The target is an SKP1-like protein from green plants (Viridiplantae).

Target sequence: MSSATKITLKSFDGKAFEVDEAVAMQSHTIKYMIEDNCADNGIPIPNVSGKILAKVIEYCEKHVEAAAATDDKDLKAWDADFANVDQATLYDLLMAANYLDIKNLLDLTCQTVADMIKGKSPEEIRKIFNIKNDFTPEEEEEIKKENKWAFE

Starting minibinder sequence: QEKKIKKAIEEVKKEFKKGPKDPLAKDFFEIVLQMNRKFRKEGDPQIGQLVIILARILSIILKELQ

Backbone model:
Amino acid sequence: MSSATKITLKSFDGKAFEVDEAVAMQSHTIKYMIEDNCADNGIPIPNVSGKILAKVIEYCEKHVEAAAATDDKDLKAWDADFANVDQATLYDLLMAANYLDIKNLLDLTCQTVADMIKGKSPEEIRKIFNIKNDFTPEEEEEIKKENKWAFE
Amino acid sequence: QEKKIKKAIEEVKKEFKKGPKDPLAKDFFEIVLQMNRKFRKEGDPQIGQLVIILARILSIILKELQ
Repeated sequence: MSSATKITLKSFDGKAFEVDEAVAMQSHTIKYMIEDNCADNGIPIPNVSGKILAKVIEYCEKHVEAAAATDDKDLKAWDADFANVDQATLYDLLMAANYLDIKNLLDLTCQTVADMIKGKSPEEIRKIFNIKNDFTPEEEEEIKKENKWAFE
Repeated sequence: QEKKIKKAIEEVKKEFKKGPKDPLAKDFFEIVLQMNRKFRKEGDPQIGQLVIILARILSIILKELQ
């Protein structure tokens, strides 16, 4: 049975990738677009660079391939190596996995980030996630009052 | 999106109540709550996505402290 259907994915910076439909279906976000016939002119992927989209596609291709295989120990080692990337790339992969709703990639990246940030200060965490600390002392006090059980 | 945020934050609260009080986890939880407050004020879906992510990561950290 032919599975020659190709889906075109377009990064925000203009790179186009043709992938097998089975690979694209790893993303529930893309799956819904295909099922709604919204893939005819390529599916734009906002806020995901071509560099990061290529890595996401690599992950999805490996996992489609592995579904046909019987040895998942190699897959776990492959995933660990795949996530062994610099912090900026890891953050971008996490955000892409969340937008694209790729559960196993999101789980992998969230666990990797959790391991990385264990014990870090709030300032370091804000820097990793590009969060501006623009809350007033009054707003901070309100949050602590609303959640006194956690902050006492 | 709002349903997912609520579920993620409730999971954090559950894990907080089960485990030891870790000062850095408290600080991280404050960041989650601040971003949720910002999401409620602004309605930006990207902020909502960040809240879900932060809550999920914090839940992982809290489970591993136990």

All structures and outcomes described here are computed predictions, assessed at the binding interface, and none has been measured.

In round 1, the binder mutations Leu54Phe/Ile57Asn are predicted to be strongly deleterious. In the starting design both residues lie on helix 3, where Leu54 packs against target Phe129 and Ile57 against target Cys110, Val113, Ala114 and Phe129. The variant has no reliable modelled pose. A polar amide is probably ill suited to this nonpolar patch, although the larger ring at 54 may also contribute.

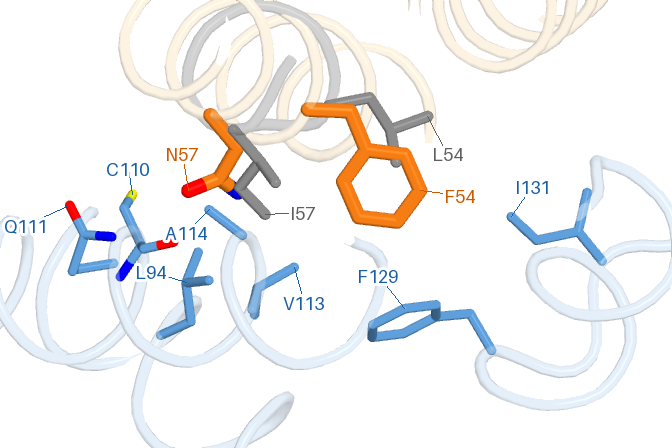
Leu54Phe/Ile57Asn near target Cys110, Val113, Ala114 and Phe129, with old side chains in gray, new ones in orange and target residues in blue. In every panel, a dashed line is a polar contact in that particular model; only those that persist from model to model count as bonds in the text.

Round 2 tests Leu54Pro/Ile57Leu, which ranks far lower than the starting design, still the running best. The model cannot place this binder with confidence. Leucine keeps position 57 hydrophobic, whereas proline lacks the backbone NH needed for helical hydrogen bonding, so distortion of helix 3 beside target Phe129 is a plausible cause.

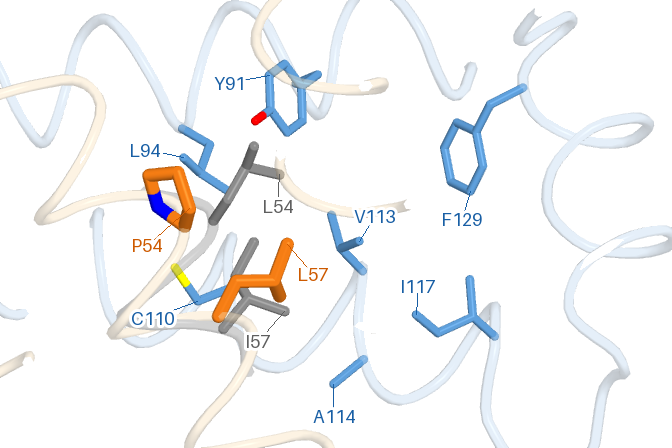
Leu54Pro/Ile57Leu with target Cys110, Val113, Ala114 and Phe129.

Arg37Asp/Ile57Phe, in round 3, is predicted to be deleterious. Arg37, on binder helix 2, forms salt bridges with target Glu142 and Glu146. Aspartate loses both and brings a negative charge to an acidic surface, keeping only the contact with target Ile143. Phe57 remains in the nonpolar patch, giving up target Ala114 and reaching Leu94 and Ile117. Either the charge reversal or the added bulk could explain the decline.

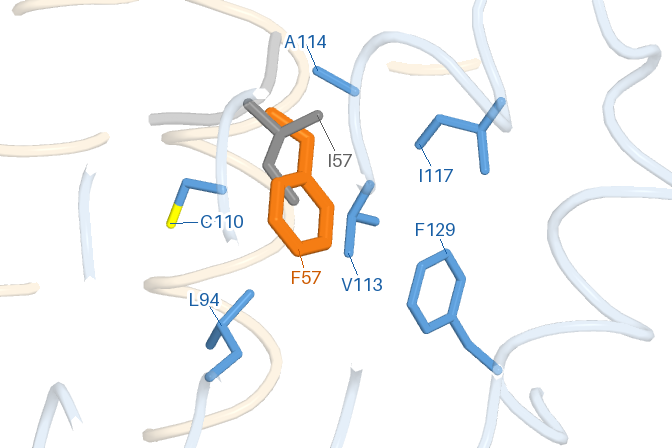
Ile57Phe among target Leu94, Cys110, Val113, Ile117 and Phe129.

In round 4, Glu30Lys/Arg56Glu ranks lower than the running best. On helix 2, Lys30 replaces a like-charge approach to target Glu140 with a salt bridge and still packs against target Phe151. On helix 3, however, Glu56 loses the arginine's salt bridge to target Asp107 and only grazes Leu106 and Cys110. The loss at 56 appears to outweigh any gain at 30.

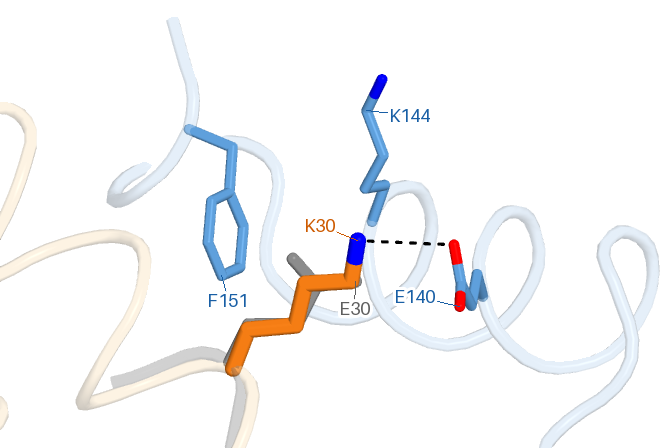
Glu30Lys with target Glu140, Lys144 and Phe151.

Round 5 introduces Leu24Ala/Ile31Thr, a pair predicted to be deleterious. Both positions are on helix 2. Leu24 only brushes target Gly119 and Lys120, and alanine makes no lasting contact. Ile31 packs against target Pro122, Ile125 and Arg126, while threonine offers just a hydrogen bond to Arg126, probably a poor exchange for the nonpolar packing.

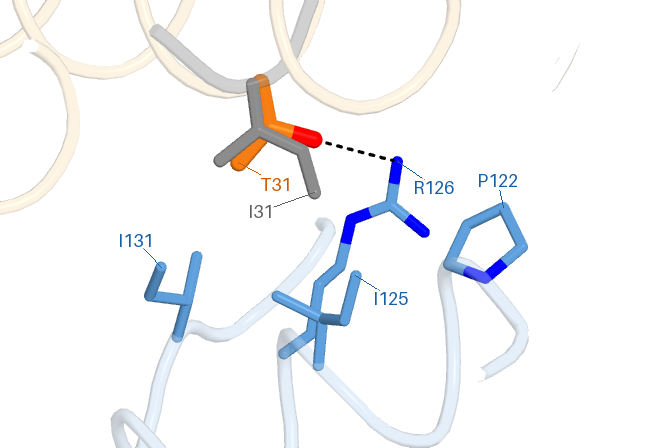
Ile31Thr beside target Pro122, Ile125 and Arg126.

The round 6 mutations, Gln34Asn/Arg37His, are predicted to be neutral and are not kept. The shorter Asn34 loses the hydrogen bond to target Arg126 but still packs against Phe135 and Ile143. His37 gives up both salt bridges and rests against target Glu142 and Ile143. These polar links on helix 2 therefore seem dispensable when packing is preserved and no negative charge is added.

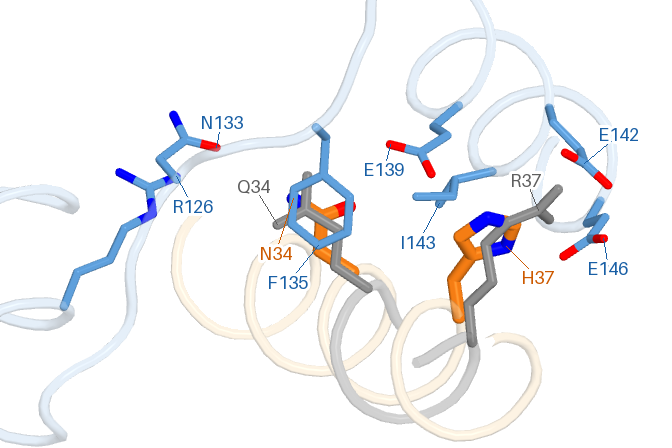
Gln34Asn/Arg37His with target Arg126, Phe135, Glu142, Ile143 and Glu146.

For Glu30Lys/Glu64Asp in round 7, the ranking is essentially unchanged, and the running best stands. Lys30 again pairs with target Glu140 but also approaches the like-charged Lys144, which may cancel the benefit. Near the end of helix 3, Asp64 reproduces the glutamate's hydrogen bond to target Gln111, salt bridge to Lys118 and proximity to Asp115. Because Glu30Lys is tolerated here, Arg56Glu is the likelier source of the decline in round 4.

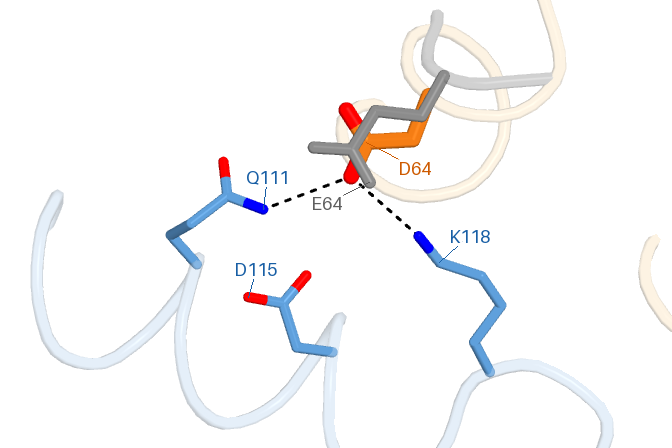
Glu64Asp with target Gln111, Asp115 and Lys118.

Round 8, Gln49Leu/Ile57Lys, ranks much lower. No dependable pose emerges. Gln49, on helix 3, has only marginal contact with target Asn98 and Tyr99, so suspicion falls mainly on Lys57, which would have to bury a charge against target Val113, Ala114 and Phe129.

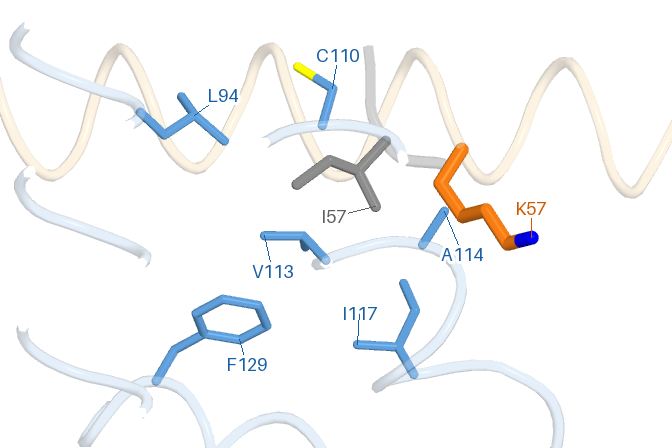
Ile57Lys with target Cys110, Val113, Ala114 and Phe129.

In round 9, Met35Leu/Ile61Trp is predicted to be deleterious. Leu35, on helix 2, keeps the methionine's contact with target Ile131. Ile61, on helix 3, packs against target Ala114 and Ile117, but tryptophan leaves both and lies against Lys118. The indole may be too large for the space that isoleucine fills.

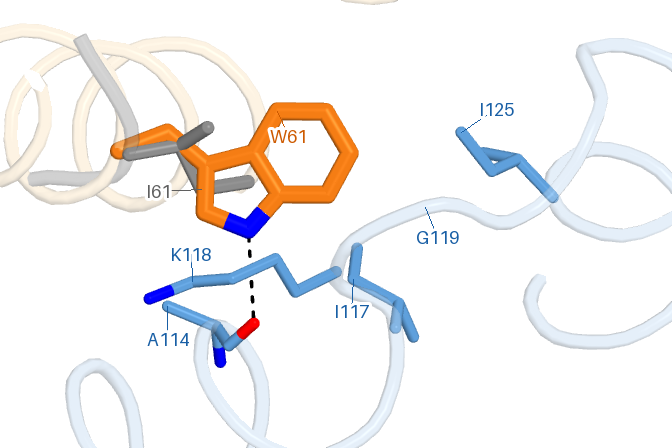
Ile61Trp near target Ala114, Ile117 and Lys118.

Phe16Tyr/Leu50Met, tested in round 10, ranks about level with the running best and is not retained. On helix 1, Tyr16 keeps the contact with target Trp149 and adds packing and a backbone hydrogen bond at Ala150. On helix 3, Met50 stays against target Phe129 while exchanging Ile131 for Tyr91. Small losses elsewhere, including the contact of binder Phe29 with target Phe151, may offset the gains.

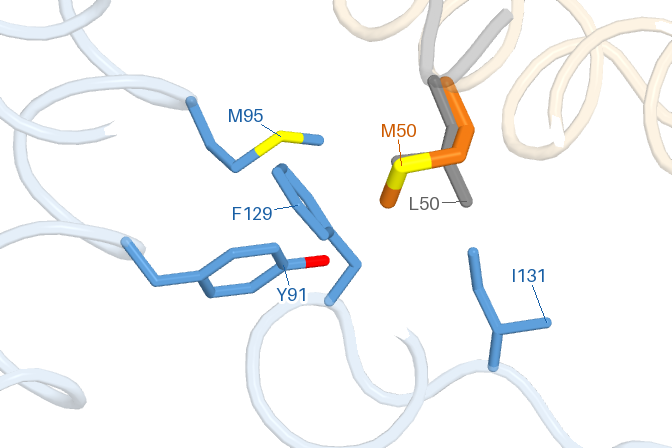
Leu50Met with target Tyr91, Phe129 and Ile131.

Round 11 combines Lys21Arg/Ile31Asp and ranks lower. In the loop after helix 1, Arg21 preserves the hydrogen bond to the backbone of target Trp149 and also packs against that residue. Asp31 forms a salt bridge with target Arg126 but abandons the packing against Pro122 and Ile125, and binder Gln34 loses its hydrogen bond to Arg126. As in round 5, a polar interaction seems unable to replace the isoleucine's fit.

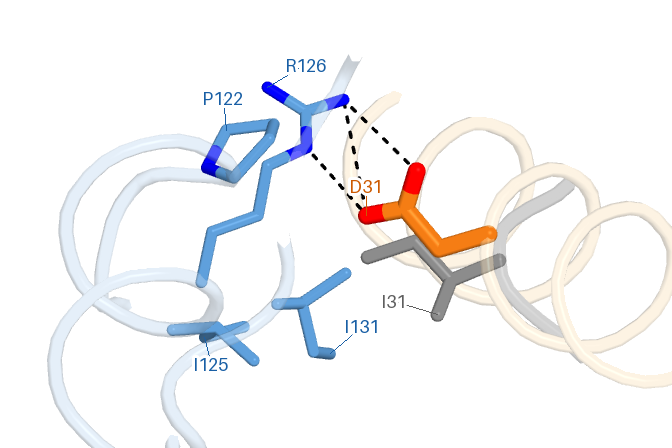
Ile31Asp beside target Pro122, Ile125 and Arg126.

In round 12, Lys17Val/Leu54Pro is predicted to be highly deleterious. The modelled placement is too uncertain to assign contacts. Valine shortens a helix 1 side chain that lies against target Trp149, but the mutation shared with round 2 is Pro54, which strengthens the inference that helix 3 cannot accommodate proline here.

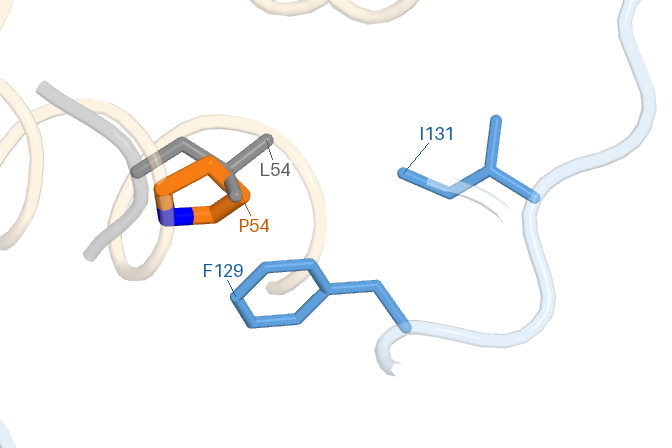
Leu54Pro with target Phe129 and Ile131.

Round 13 tests Asp22Thr/Leu54Met, which is predicted to be beneficial and becomes the running best. Loop position 22 has no persistent target contact with either residue. Met54 retains target Phe129 and also reaches Ile131, suggesting that a long, flexible hydrophobic chain suits this site. Binder Lys21 trades its backbone hydrogen bond for packing against target Trp149 and Ala150, and binder Lys26 gains contact with target Phe151. Met54 offers the more direct explanation, though an indirect effect of Thr22 on the loop cannot be excluded.

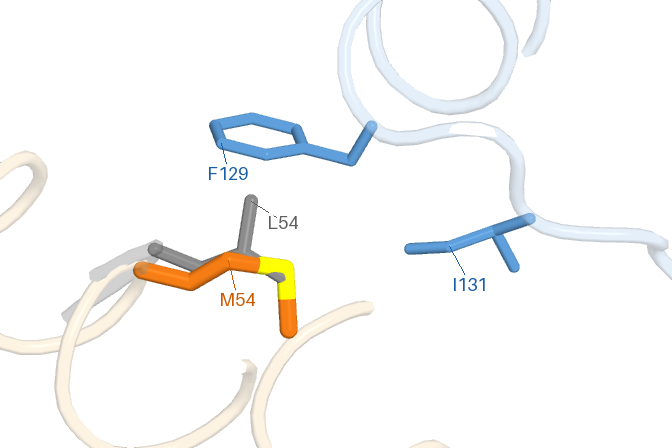
Leu54Met with target Phe129 and Ile131.

Ile31Leu/Lys38Phe, in round 14, ranks far lower than the new running best. Leu31 keeps target Ile125 and Arg126 but exchanges Pro122 for Ile131. Further along helix 2, Phe38 packs against target Phe135 at the cost of the lysine's salt bridge to Asp134. Binder Leu33 also loses target Phe151, and binder Glu30 loses a salt bridge with target Lys144. These changes may all contribute, but they do not clearly account for so large a drop.

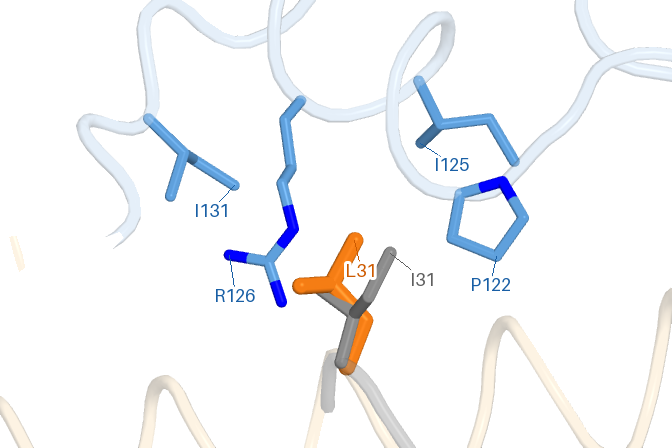
Ile31Leu among target Pro122, Ile125, Arg126 and Ile131.

In round 15, Leu24Phe/Ile53Val ranks higher, and both mutations join Thr22 and Met54 in the running best. Leu24 by now packs against target Lys118 alone, whereas the phenylalanine ring covers Ile117, Lys118, Gly119, Lys120 and Ile125, spanning a target loop and its flanking helices. On helix 3, Val53 keeps the isoleucine's contacts with target Leu94, Met95 and Asn98. Binder Met35 and Lys38 also gain contact with target Phe135. The broader packing at 24 is the likeliest source of the improvement, although it is not tested alone.

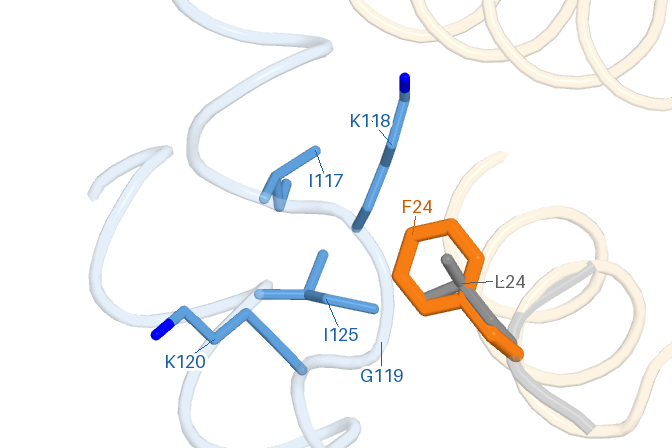
Leu24Phe against target Ile117, Lys118, Gly119, Lys120 and Ile125.

The round 16 pair, Lys21Ile/Lys38Gly, is predicted to be deleterious. The long Lys21 side chain lies against target Trp149 and Ala150, which the shorter isoleucine hardly reaches. Gly38 loses the salt bridge to target Asp134 and most of the contact with Phe135, and glycine may also destabilize helix 2. Both sites lose contact, so the effect cannot be assigned to one.

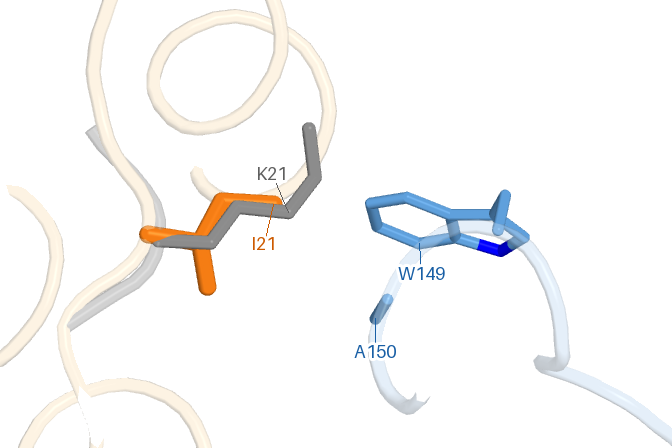
Lys21Ile with target Trp149 and Ala150.

Round 17 brings Lys17Arg/Met35Glu, which is predicted to be neutral and is not adopted. Arg17 packs against target Trp149 as lysine does. Glu35 keeps target Ile131 but loses Phe135, while binder Arg37 picks up Phe135 and binder Lys38 gains a hydrogen bond to the backbone of target Lys132. Its neighbours may thus compensate for the lost methionine.

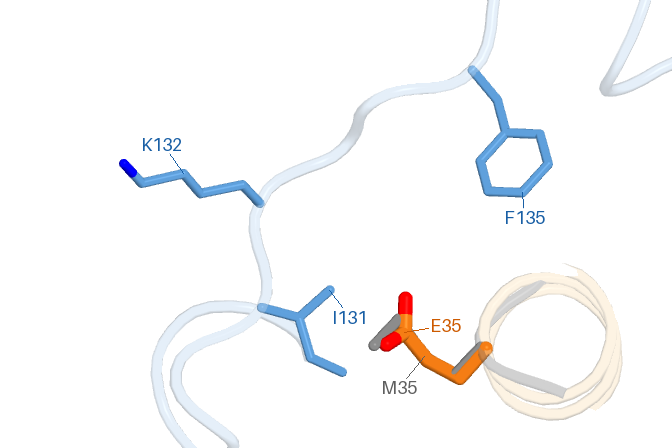
Met35Glu with target Ile131, Lys132 and Phe135.

In round 18, Ile31Val/Ile57Glu ranks far lower than the running best. The complex is not modelled with confidence. Valine trims the side chain facing target Pro122 and Ile125, and glutamate would put a charge into the nonpolar patch around target Val113 and Phe129. The latter fits the outcomes with asparagine and lysine at 57.

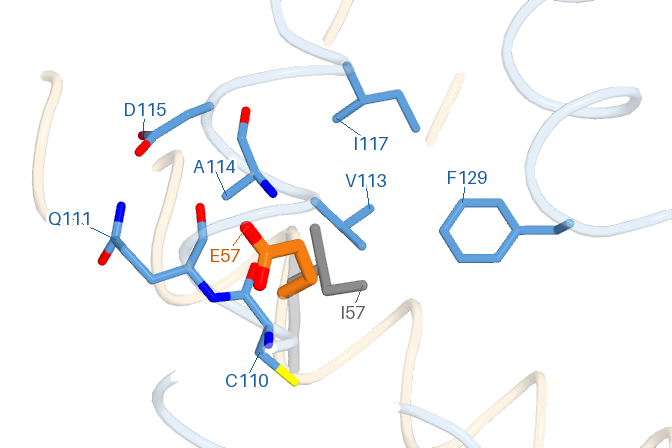
Ile57Glu, laid onto the earlier design's pose, with target Cys110, Val113, Ala114 and Phe129.

The best design overall is that of round 15, carrying Asp22Thr/Leu24Phe/Ile53Val/Leu54Met. It ranks far higher than the starting design, and its interface is predicted with confidence.

Final sequence: QEKKIKKAIEEVKKEFKKGPKTPFAKDFFEIVLQMNRKFRKEGDPQIGQLVIVMARILSIILKELQ

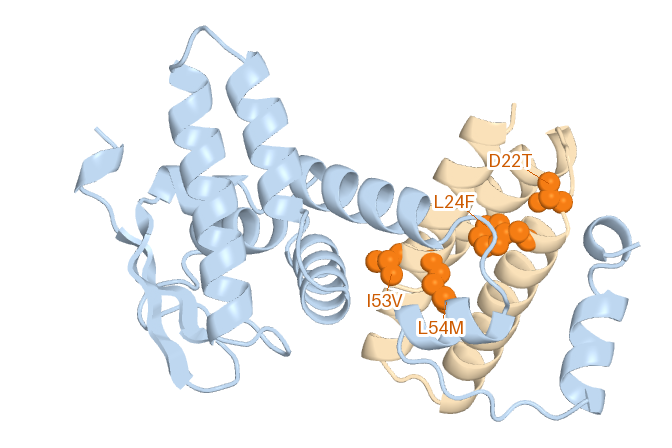
The whole final complex, with the target in pale blue, the binder in pale orange and side chains that differ from the start as orange spheres.

For this target, the predictions favor well-fitted hydrophobic packing from binder helices 2 and 3, with the caveat that every mutation is tested as part of a pair. On helix 3, they favor isoleucine at 57 against target Cys110, Val113, Ala114 and Phe129, methionine at 54 across Phe129 and Ile131, and an aliphatic residue at 61 beside Ala114. On helix 2, they favor phenylalanine at 24 over target residues 117 to 120 and isoleucine at 31 against Pro122 and Ile125. Binder Phe28, Phe29, Leu33 and Ile60 add nonpolar contacts but are never varied. Around target Trp149 and Ala150, an aromatic residue at binder position 16 and long side chains at 17 and 21 maintain the packing.

Among the charged positions, the predictions favor keeping binder Lys38 near target Asp134, and Arg56 against target Leu106 and Cys110, although the salt bridge from Arg56 to Asp107 is absent from the final model. Binder positions 30, 34, 35, 50 and 64 tolerate some change without a predicted gain. The substitutions to avoid, judging from the lower-ranked variants, are polar or charged residues at 31 and 57, proline at 54, tryptophan at 61, and acidic residues at 37 and 56, where the target is itself acidic. Even hydrophobic replacements at 31 and 57 appear only in lower-ranked designs, which suggests that shape matters there as well as hydrophobicity.